The target is an Acinetobacter protein containing a lysozyme inhibitor LprI N-terminal domain, and the sequence used may cover just one domain. The site is mostly helical, with an adjoining loop, and the binder is a nanobody.

Target sequence: MKKAFVLIGLFISSHCFATYNQDFEKEYLRILDGSTEKLLKEHEFNESYKGQELSEAEWKEAKKIQCDGMKAEFAFYQLVTSRFDEFVAYQKQNNLEMVYDESRYIQEFTNLKKMMSDPENECN

Starting nanobody: QLQLVESGGGLVQAGGSLRLSCTASGYTFDMGWFRQGPGKEREFVAYINQSGRSTYYADSVKGRFTISRDNAKNTLYLQMNSLKSEDTAVYYCAARRGMTDREFVWGKGTRVTVSS

Structure prediction before any mutation:
Amino acid sequence: MKKAFVLIGLFISSHCFATYNQDFEKEYLRILDGSTEKLLKEHEFNESYKGQELSEAEWKEAKKIQCDGMKAEFAFYQLVTSRFDEFVAYQKQNNLEMVYDESRYIQEFTNLKKMMSDPENECN
Amino acid sequence: QLQLVESGGGLVQAGGSLRLSCTASGYTFDMGWFRQGPGKEREFVAYINQSGRSTYYADSVKGRFTISRDNAKNTLYLQMNSLKSEDTAVYYCAARRGMTDREFVWGKGTRVTVSS
């Protein structure tokens, strides 16, 4: 006679490693490239006018360069705070350190939004 | 405090090659090389994004210089081939610590002298 043992279902918990999908990486790299372009443009502008008083037109250009930089920062923080688990997975797979925890990235994004809403810093 | 230490500079004949290295003491975001020749302003040489996938070069060095990075070692490289006398300069490693930093952290530089 076979004894019926009730097999208690063994849930093999799969360890879900945080992953990122292909569109996260594509968007992240696009944002990185845009940030680098703005940084190099800012550097070239500053070297060209080093030690000079700016004209009104040059001051407007300087403000546009600053604004474009803040927009690049906004895009970065918006992506990494909205898709934080994918950001962590990307950093780990590429041997990059996490500088902040999630709450700090959210705080930095909040601070940037406040700075960009200032009428003197507002960028359309 | 992030520190950047360059090495690999020296005296080399025109047409020769050098490889510069820059070791970072901590996290870096994007990184690059700048140089300052005698009596000149500091100028851009090459730049590389955080992942190492996108690189940027000054026109004067395109095709001769190659920038790369090893994030596991916190090290930036500049392979300089077909060196010319006008490449004589102090070469500076530069890095940002994050997307919000618009100022570079600078190394102390390594001197490259190209003799004819």
């Amino acid at each position: 006679m076979k004894k019926a043992f009730v097999l208690i279902g063994l849930f093999i918990s799969s360890h879900c490693f945080a992953t990122y999908n292909q569109d996260f990486e594509k968007e992240y790299l696009r944002i990185l490239d845009g940030s680098t372009e703005k940084l190099l443009k800012e550097h070239e502008f500053n070297e060209s006018y080093k030690g000079q008083e700016l004209s009104e037109a040059e001051w407007k250009e300087a403000k546009k360069i600053q604004c474009d930089g803040m927009k690049a920062e906004f895009a970065f923080y918006q992506l990494v705070t909205s898709r934080f688990d994918e950001f962590v997975a990307y950093q780990k797979q590429n041997n990059l350190e996490m500088v902040y925890d999630e709450s700090r990235y959210i705080q930095e994004f909040t601070n940037l939004k406040k700075m960009m809403s200032d009428p003197e810093n507002e960028c359309n | 405090q992030l520190q950047l230490v360059e090495s690999g500079g020296g005296l080399v004949q025109a047409g020769g090659s050098l490889r510069l290295s820059c070791t970072a003491s901590g996290y870096t975001f994007d990184m690059g090389w700048f140089r300052q020749g005698p009596g000149k302003e500091r100028e851009f040489v090459a730049y590389i994004n955080q992942s190492g996938r996108s690189t940027y070069y000054a026109d004067s060095v395109k095709g001769r210089f190659t920038i790369s990075r090893d994030n596991a070692k916190n090290t930036l490289y500049l392979q300089m081939n077909s060196l010319k006398s006008e490449d004589t300069a102090v070469y500076y490693c530069a890095a940002r610590r994050g997307m919000t930093d618009r100022e570079f952290v600078w190394g102390k530089g390594t001197r490259v002298t190209v003799s004819s």

The target's helices present the hydrophobic Leu32, Leu39, Leu40 and Phe76 alongside the polar Asp33 and Thr36. Its Tyr90 and Asn94 lead into a loop that includes Asn95, Leu96, Glu97, Val99 and Tyr100. Numbering is sequential along each chain, not by an antibody scheme.

Every structure and outcome here is a model's prediction, and none is measured. Mutations are always in the nanobody, and each mutant is built on and compared with the baseline, the best design so far.

## Mutant 1: F29L, Y56T, F104L

In the starting nanobody, Phe29 rests on target Leu32 and Phe104 on target Leu39, while Tyr56 hydrogen-bonds to target Asp33 and lies against Thr36 and Leu40. The mutant ranks worse and is dropped. The model cannot place it reliably. Removing three aromatic rings may leave too little surface against the helix, but no single mutation can be blamed.

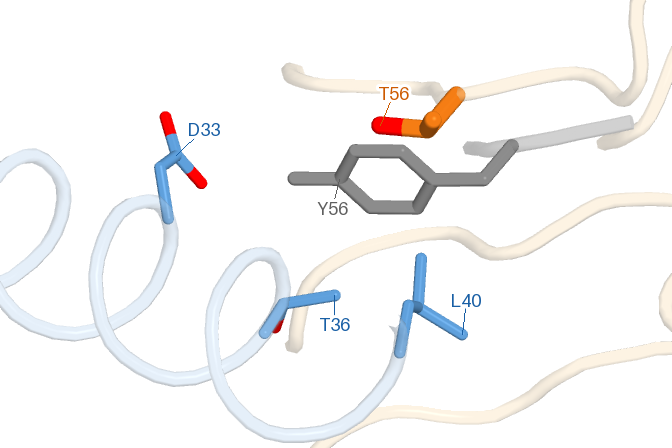
Y56T beside target Asp33, Thr36 and Leu40, with the old side chain gray, the new one orange and target residues blue. Each close-up shows one of several predicted models, with close polar atoms joined by dashes; only those that persist from model to model count as bonds in the text.

## Mutant 2: D30I

Binder Asp30 only grazes target Thr36 and Leu39. With isoleucine there, the nanobody is less likely to bind, by the model, and the baseline stays. Its placement is uncertain, so contacts offer no explanation, though a branched, nonpolar side chain may fit this spot poorly.

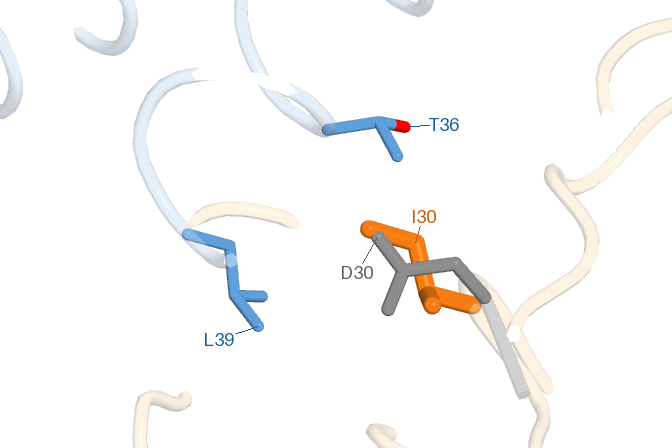
D30I near target Thr36 and Leu39.

## Mutant 3: M99L

Binder Met99 sits against target Ser35 and Phe76. Leucine is predicted to be harmful, so methionine stays. No dependable binding geometry emerges. Both residues are hydrophobic, which suggests that methionine's flexible, unbranched shape matters.

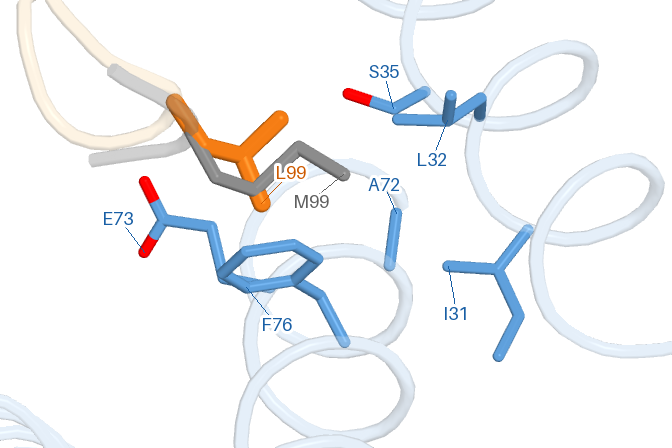
M99L among target Ile31, Leu32, Ser35, Glu73 and Phe76.

## Mutant 4: F29L, D30W, Y56F

Binder Phe29 contacts target Leu32, Asp30 brushes target Thr36 and Leu39, and Tyr56 meets target Asp33, Thr36 and Leu40. The mutant comes out behind in the prediction and is set aside. The model again settles on no clear arrangement. Given D30I, the bulky tryptophan is a plausible cause, but its effect is not isolated.

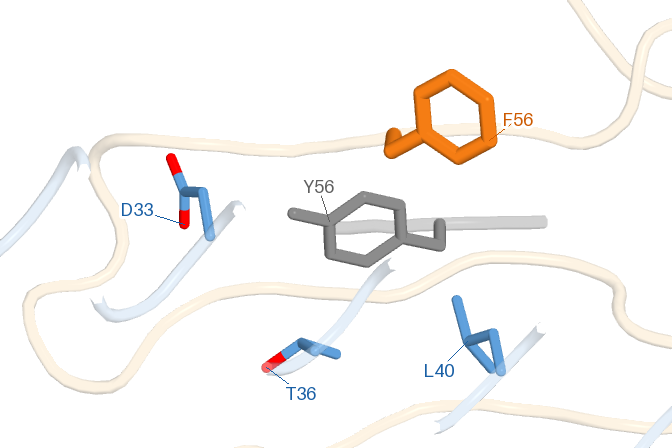
Y56F beside target Asp33, Thr36 and Leu40.

## Mutant 5: N49H

Binder Asn49 makes only marginal contact with target Leu32 and Asp33. The mutant ranks far better and becomes the baseline. His49 lies against target Leu32, hydrogen-bonding to its backbone and to Thr36. Histidine probably reaches where asparagine falls short, and its polar ring suits a patch that is part hydrophobic, part polar. The gain comes although binder Tyr27 loses target Glu97 and binder Tyr47 loses target Leu39 and Leu40.

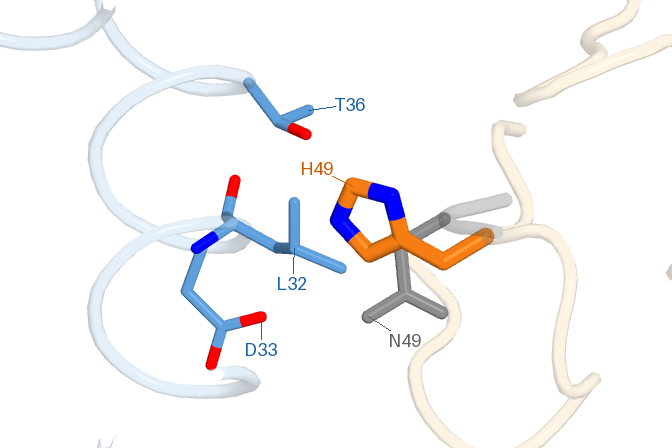
N49H with target Leu32, Asp33 and Thr36.

## Mutant 6: Y27S

Binder Tyr27 leans on Val99 in the target's loop. The serine mutant is expected to be a weaker binder and is not kept. Ser27 touches and hydrogen-bonds to target Glu97, but this apparently does not replace the broad surface of a ring.

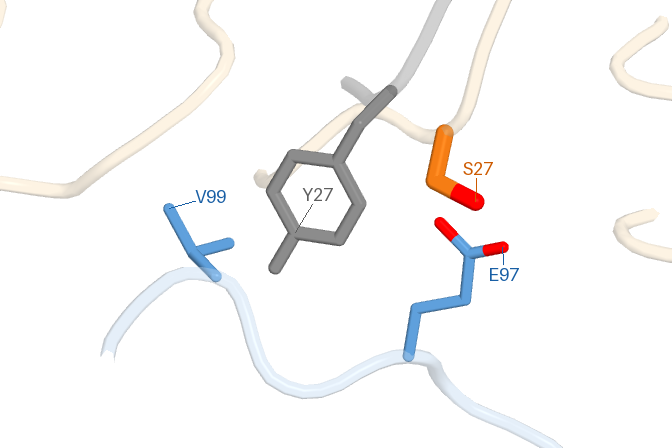
Y27S near target Glu97 and Val99.

## Mutant 7: S51T

Binder Ser51 lies just within reach of target Leu29, Tyr90 and Asn94. Threonine is predicted to be harmless but no improvement, so serine stays. Thr51 meets target Tyr90, and binder Tyr27 regains target Glu97. These additions seem too minor to matter.

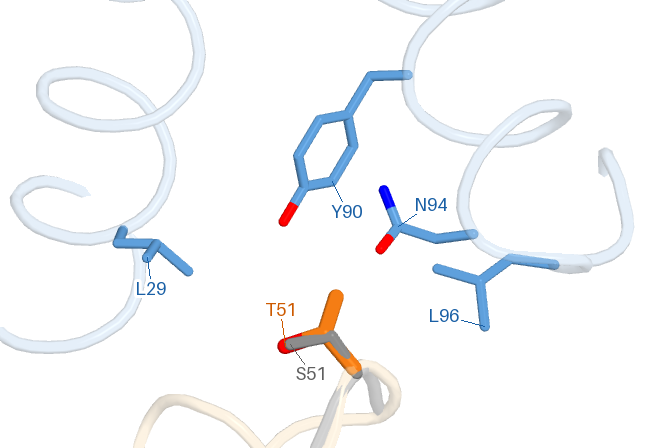
S51T among target Leu29, Tyr90, Asn94 and Leu96.

## Mutant 8: Y47D

Binder Tyr47 rests against target Thr36. By the model, the mutant is far less likely to bind, and it is discarded. It has no trustworthy position on the target. Aspartate probably costs the ring's cover of the helix while putting a poorly solvated charge near the target's leucines.

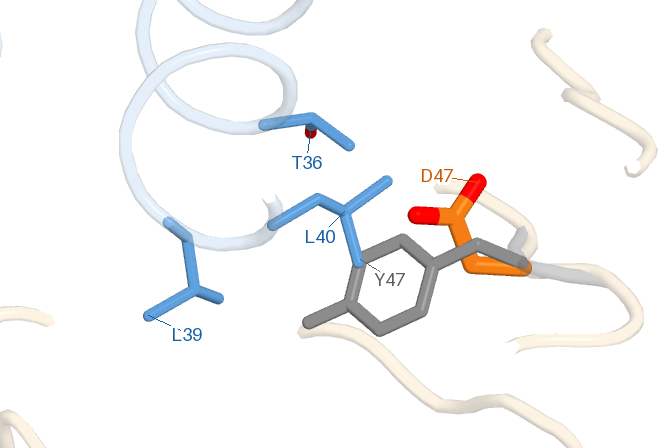
Y47D laid onto the baseline's pose, with target Thr36, Leu39 and Leu40.

## Mutant 9: Q50W

Binder Gln50 contacts target Leu96. Tryptophan comes out ahead in the prediction and joins His49 in the baseline. Trp50 spans target Tyr90, Asn94 and Leu96, so its large ring likely fills the junction of helix and loop. Binder Tyr27 moves from target Val99 to Leu96 and Glu97, hydrogen-bonding to the latter's backbone. Hydrogen bonds from binder His49 to the target Leu32 backbone and from binder Ser54 to target Asp33 are lost.

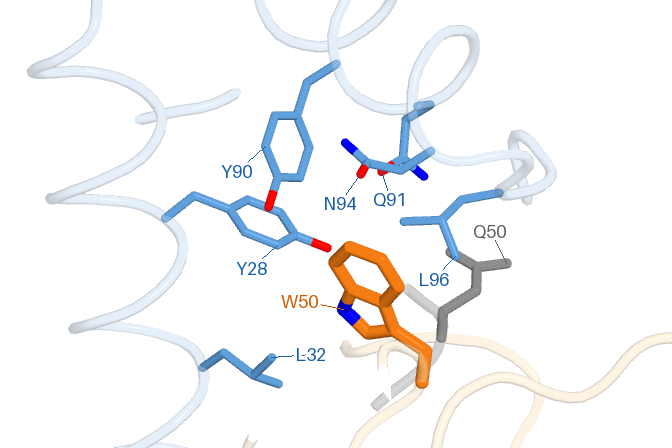
Q50W with target Tyr28, Leu32, Tyr90, Asn94 and Leu96.

## Mutant 10: Y56F

Binder Tyr56 hydrogen-bonds to target Asp33 and lies on Thr36. The mutant ranks about the same, leaving the baseline unchanged. Phe56 still touches both residues, and binder His49 and Ser54 gain hydrogen bonds to target Asp33, perhaps compensating for the missing hydroxyl. Meanwhile, binder Met99 loses target Ile31, and binder Thr100 loses target Phe76 and Tyr77.

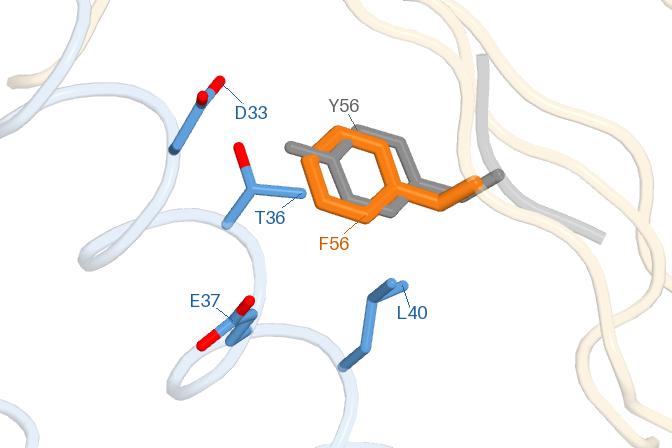
Y56F beside target Asp33, Thr36, Glu37 and Leu40.

## Mutant 11: W50A, M99F, T100F

Binder Trp50 covers target Tyr90, Asn94 and Leu96. Binder Met99 nestles among target Tyr28, Ile31, Leu32, Ser35 and Phe76, and its neighbor Thr100 touches target Phe76 and Tyr77. The mutant is expected to be a much weaker binder and is dropped.

Ala50 retains only target Leu96. Phe99 loses target Tyr28 and Ile31 while gaining Glu73, and Phe100 turns to target Val99 and Tyr100. Binder Phe29 and Tyr47 also lose leucine contacts. Removing the tryptophan and disturbing the methionine's pocket may both contribute, though their effects cannot be separated.

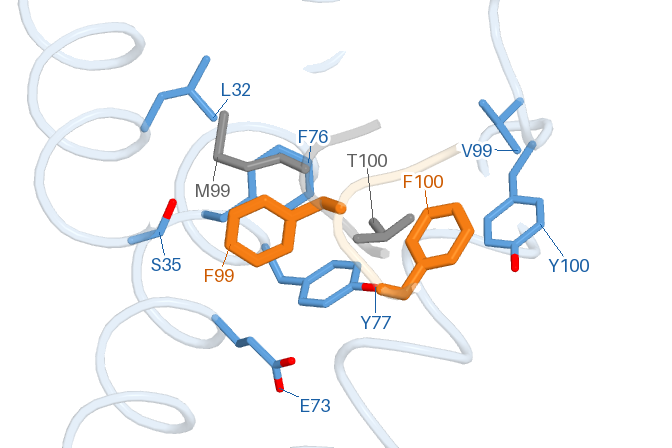
M99F and T100F with target Leu32, Ser35, Glu73, Phe76, Tyr77, Val99 and Tyr100.

## Mutant 12: F29L, R53N, Y56R

Binder Phe29 touches target Leu32 and Leu96, Arg53 skims target Glu25 and Leu29, and Tyr56 engages target Asp33 and Thr36. The combination is predicted to be harmful, and the baseline holds. Leu29 keeps the same partners, but Asn53 has no consistent contact and Arg56 scarcely reaches target Glu37 and Leu40. Binder Arg102 loses its salt bridge to target Glu42, while binder Arg96 gains hydrogen bonds to target Ser35 and Thr36. Losing the ring at position 56 is one possible cause.

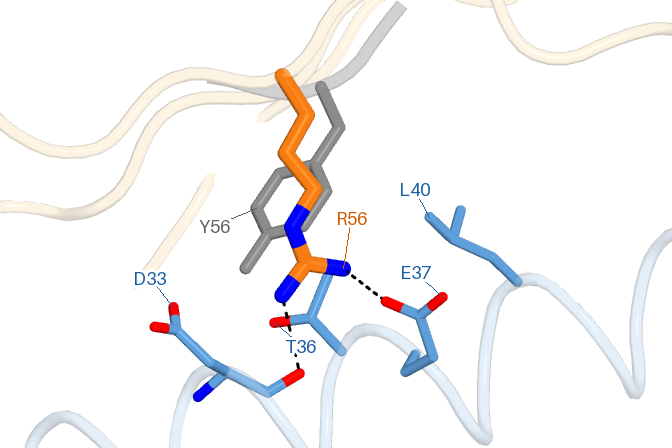
Y56R near target Asp33, Thr36, Glu37 and Leu40.

## Mutant 13: T100V

Binder Thr100 sits against target Phe76 and Tyr77. Valine comes out level in the prediction and is not adopted. It keeps those contacts and adds target Val99 and Tyr100. Neither threonine's hydroxyl nor the extra nonpolar contact appears decisive.

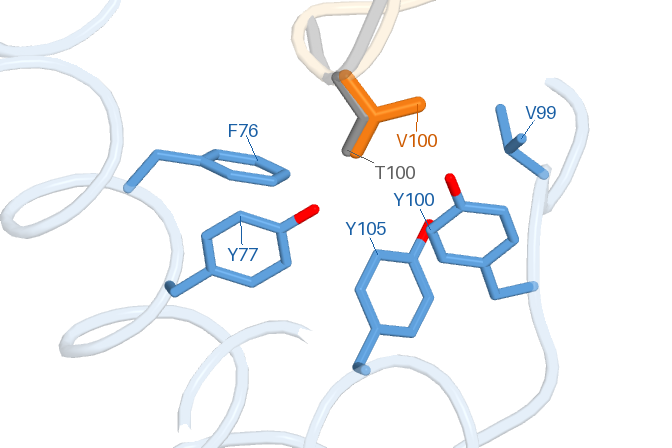
T100V among target Phe76, Tyr77, Val99, Tyr100 and Tyr105.

## Mutant 14: D30Y

Binder Asp30 lightly touches target Leu32 and Thr36. The mutant ranks far worse, so aspartate stays. The model finds no convincing way to dock it. As with isoleucine and tryptophan, a larger, less polar side chain may crowd the helix, although loss of the charge could also matter.

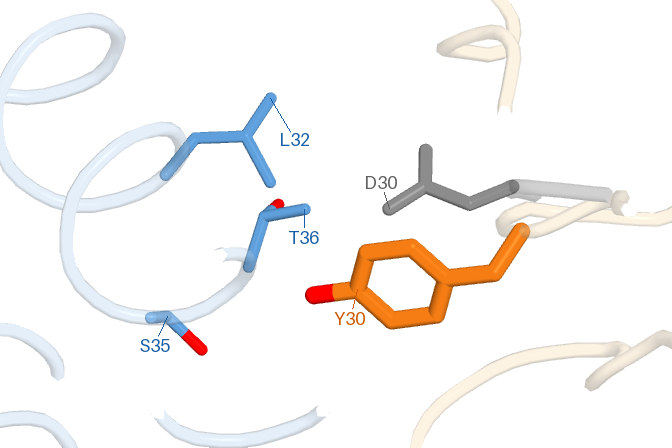
D30Y laid onto the baseline's pose, with target Leu32, Ser35 and Thr36.

## Mutant 15: R53K, Y56F, T100S

Binder Arg53 grazes target Glu25 and Leu29, Tyr56 engages target Asp33 and Thr36, and Thr100 contacts target Phe76 and Tyr77. The mutant is more likely to bind, by the model, and all three mutations enter the baseline.

Lys53 hardly reaches target Leu29, Phe56 lies on target Thr36 and Leu40, and Ser100 meets target Tyr100. Farther away, target Asn95 gains contact with binder Tyr27 and hydrogen bonds with the backbone of binder Gly26 and Thr28. This closer hold on the loop may outweigh the loss of binder Phe29's leucine contacts and Tyr27's hydrogen bond to target Glu97. No one mutation can take the credit.

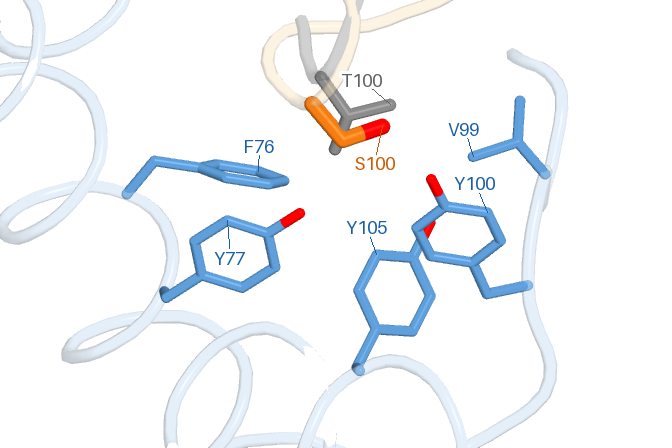
T100S with target Phe76, Tyr77, Val99, Tyr100 and Tyr105.

## Mutant 16: H49G

Binder His49 presses against target Leu32, Asp33 and Thr36, hydrogen-bonding to the aspartate and threonine. Glycine is predicted to be very harmful and is rejected. Gly49 makes no lasting contact, the nanobody shifts, and its hold on target Asn95 disappears. New contacts with target Leu39 and Glu73 do not compensate, suggesting that histidine sets the nanobody's position.

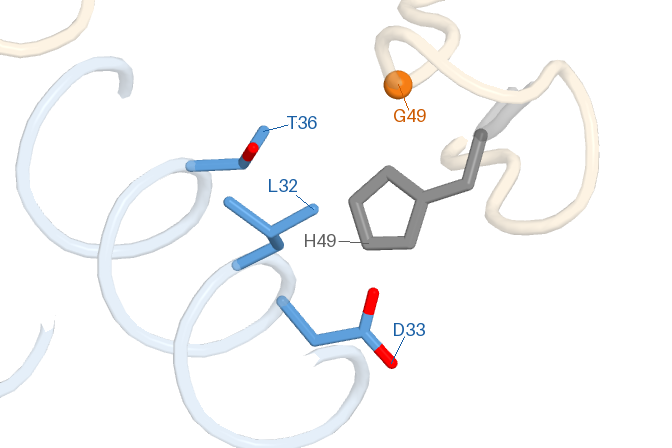
H49G beside target Leu32, Asp33 and Thr36.

## Mutant 17: Y27S

Binder Tyr27 now lies along target Asn95, Leu96 and Glu97. The mutant comes out far behind in the prediction, and tyrosine stays. Ser27 only brushes target Asn95, and binder Gly26 and Thr28 lose their hydrogen bonds to it. The penalty is larger than in mutant 6, probably because the ring now also supports its neighbors' bonds.

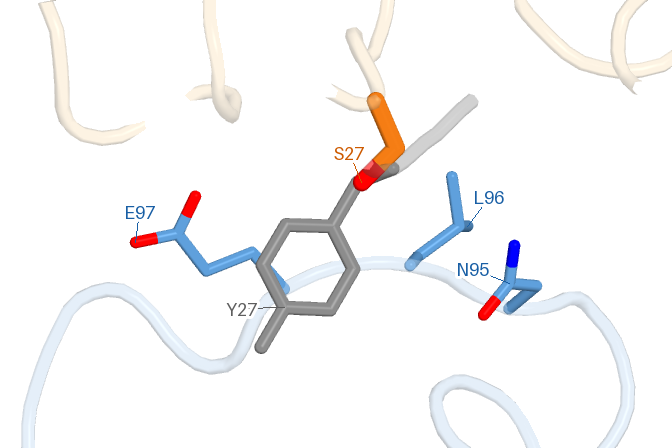
Y27S near target Asn95, Leu96 and Glu97.

## What the predictions favor

The best design overall is mutant 15, which carries N49H, Q50W, R53K, Y56F and T100S. It ranks far better than the start, and the model is confident in its interface.

Final nanobody: QLQLVESGGGLVQAGGSLRLSCTASGYTFDMGWFRQGPGKEREFVAYIHWSGKSTFYADSVKGRFTISRDNAKNTLYLQMNSLKSEDTAVYYCAARRGMSDREFVWGKGTRVTVSS

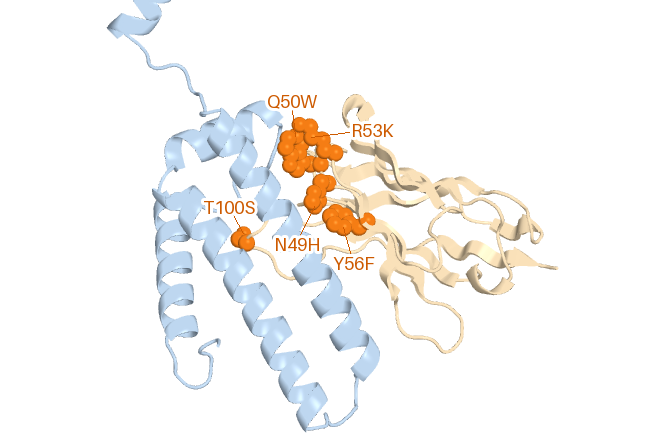
The whole final complex, with the target pale blue, the binder pale orange and side chains that differ from the start as orange spheres.

The predictions favor a binder that holds both the helices and the adjoining loop. On the helices, they favor histidine at binder position 49, a ring able to hydrogen-bond to target Asp33 and Thr36, with aromatic residues at 47 and 56 and a flexible methionine at 99. Toward the loop, they favor tryptophan at 50 and tyrosine at 27, with the backbone beside Tyr27 bonding to target Asn95. The modelled interface also has salt bridges from binder Arg97 to target Glu97 and from binder Arg102 to target Glu42 and Glu73, though neither arginine is mutated here.

There is some latitude: binder position 56 accepts tyrosine or phenylalanine, 51 accepts serine or threonine, and 100 accepts small side chains. The changes to avoid, by the model, are shrinking Tyr27 or His49, putting aspartate at 47, exchanging Met99 for leucine, and replacing Asp30 with a bulky hydrophobic or aromatic residue.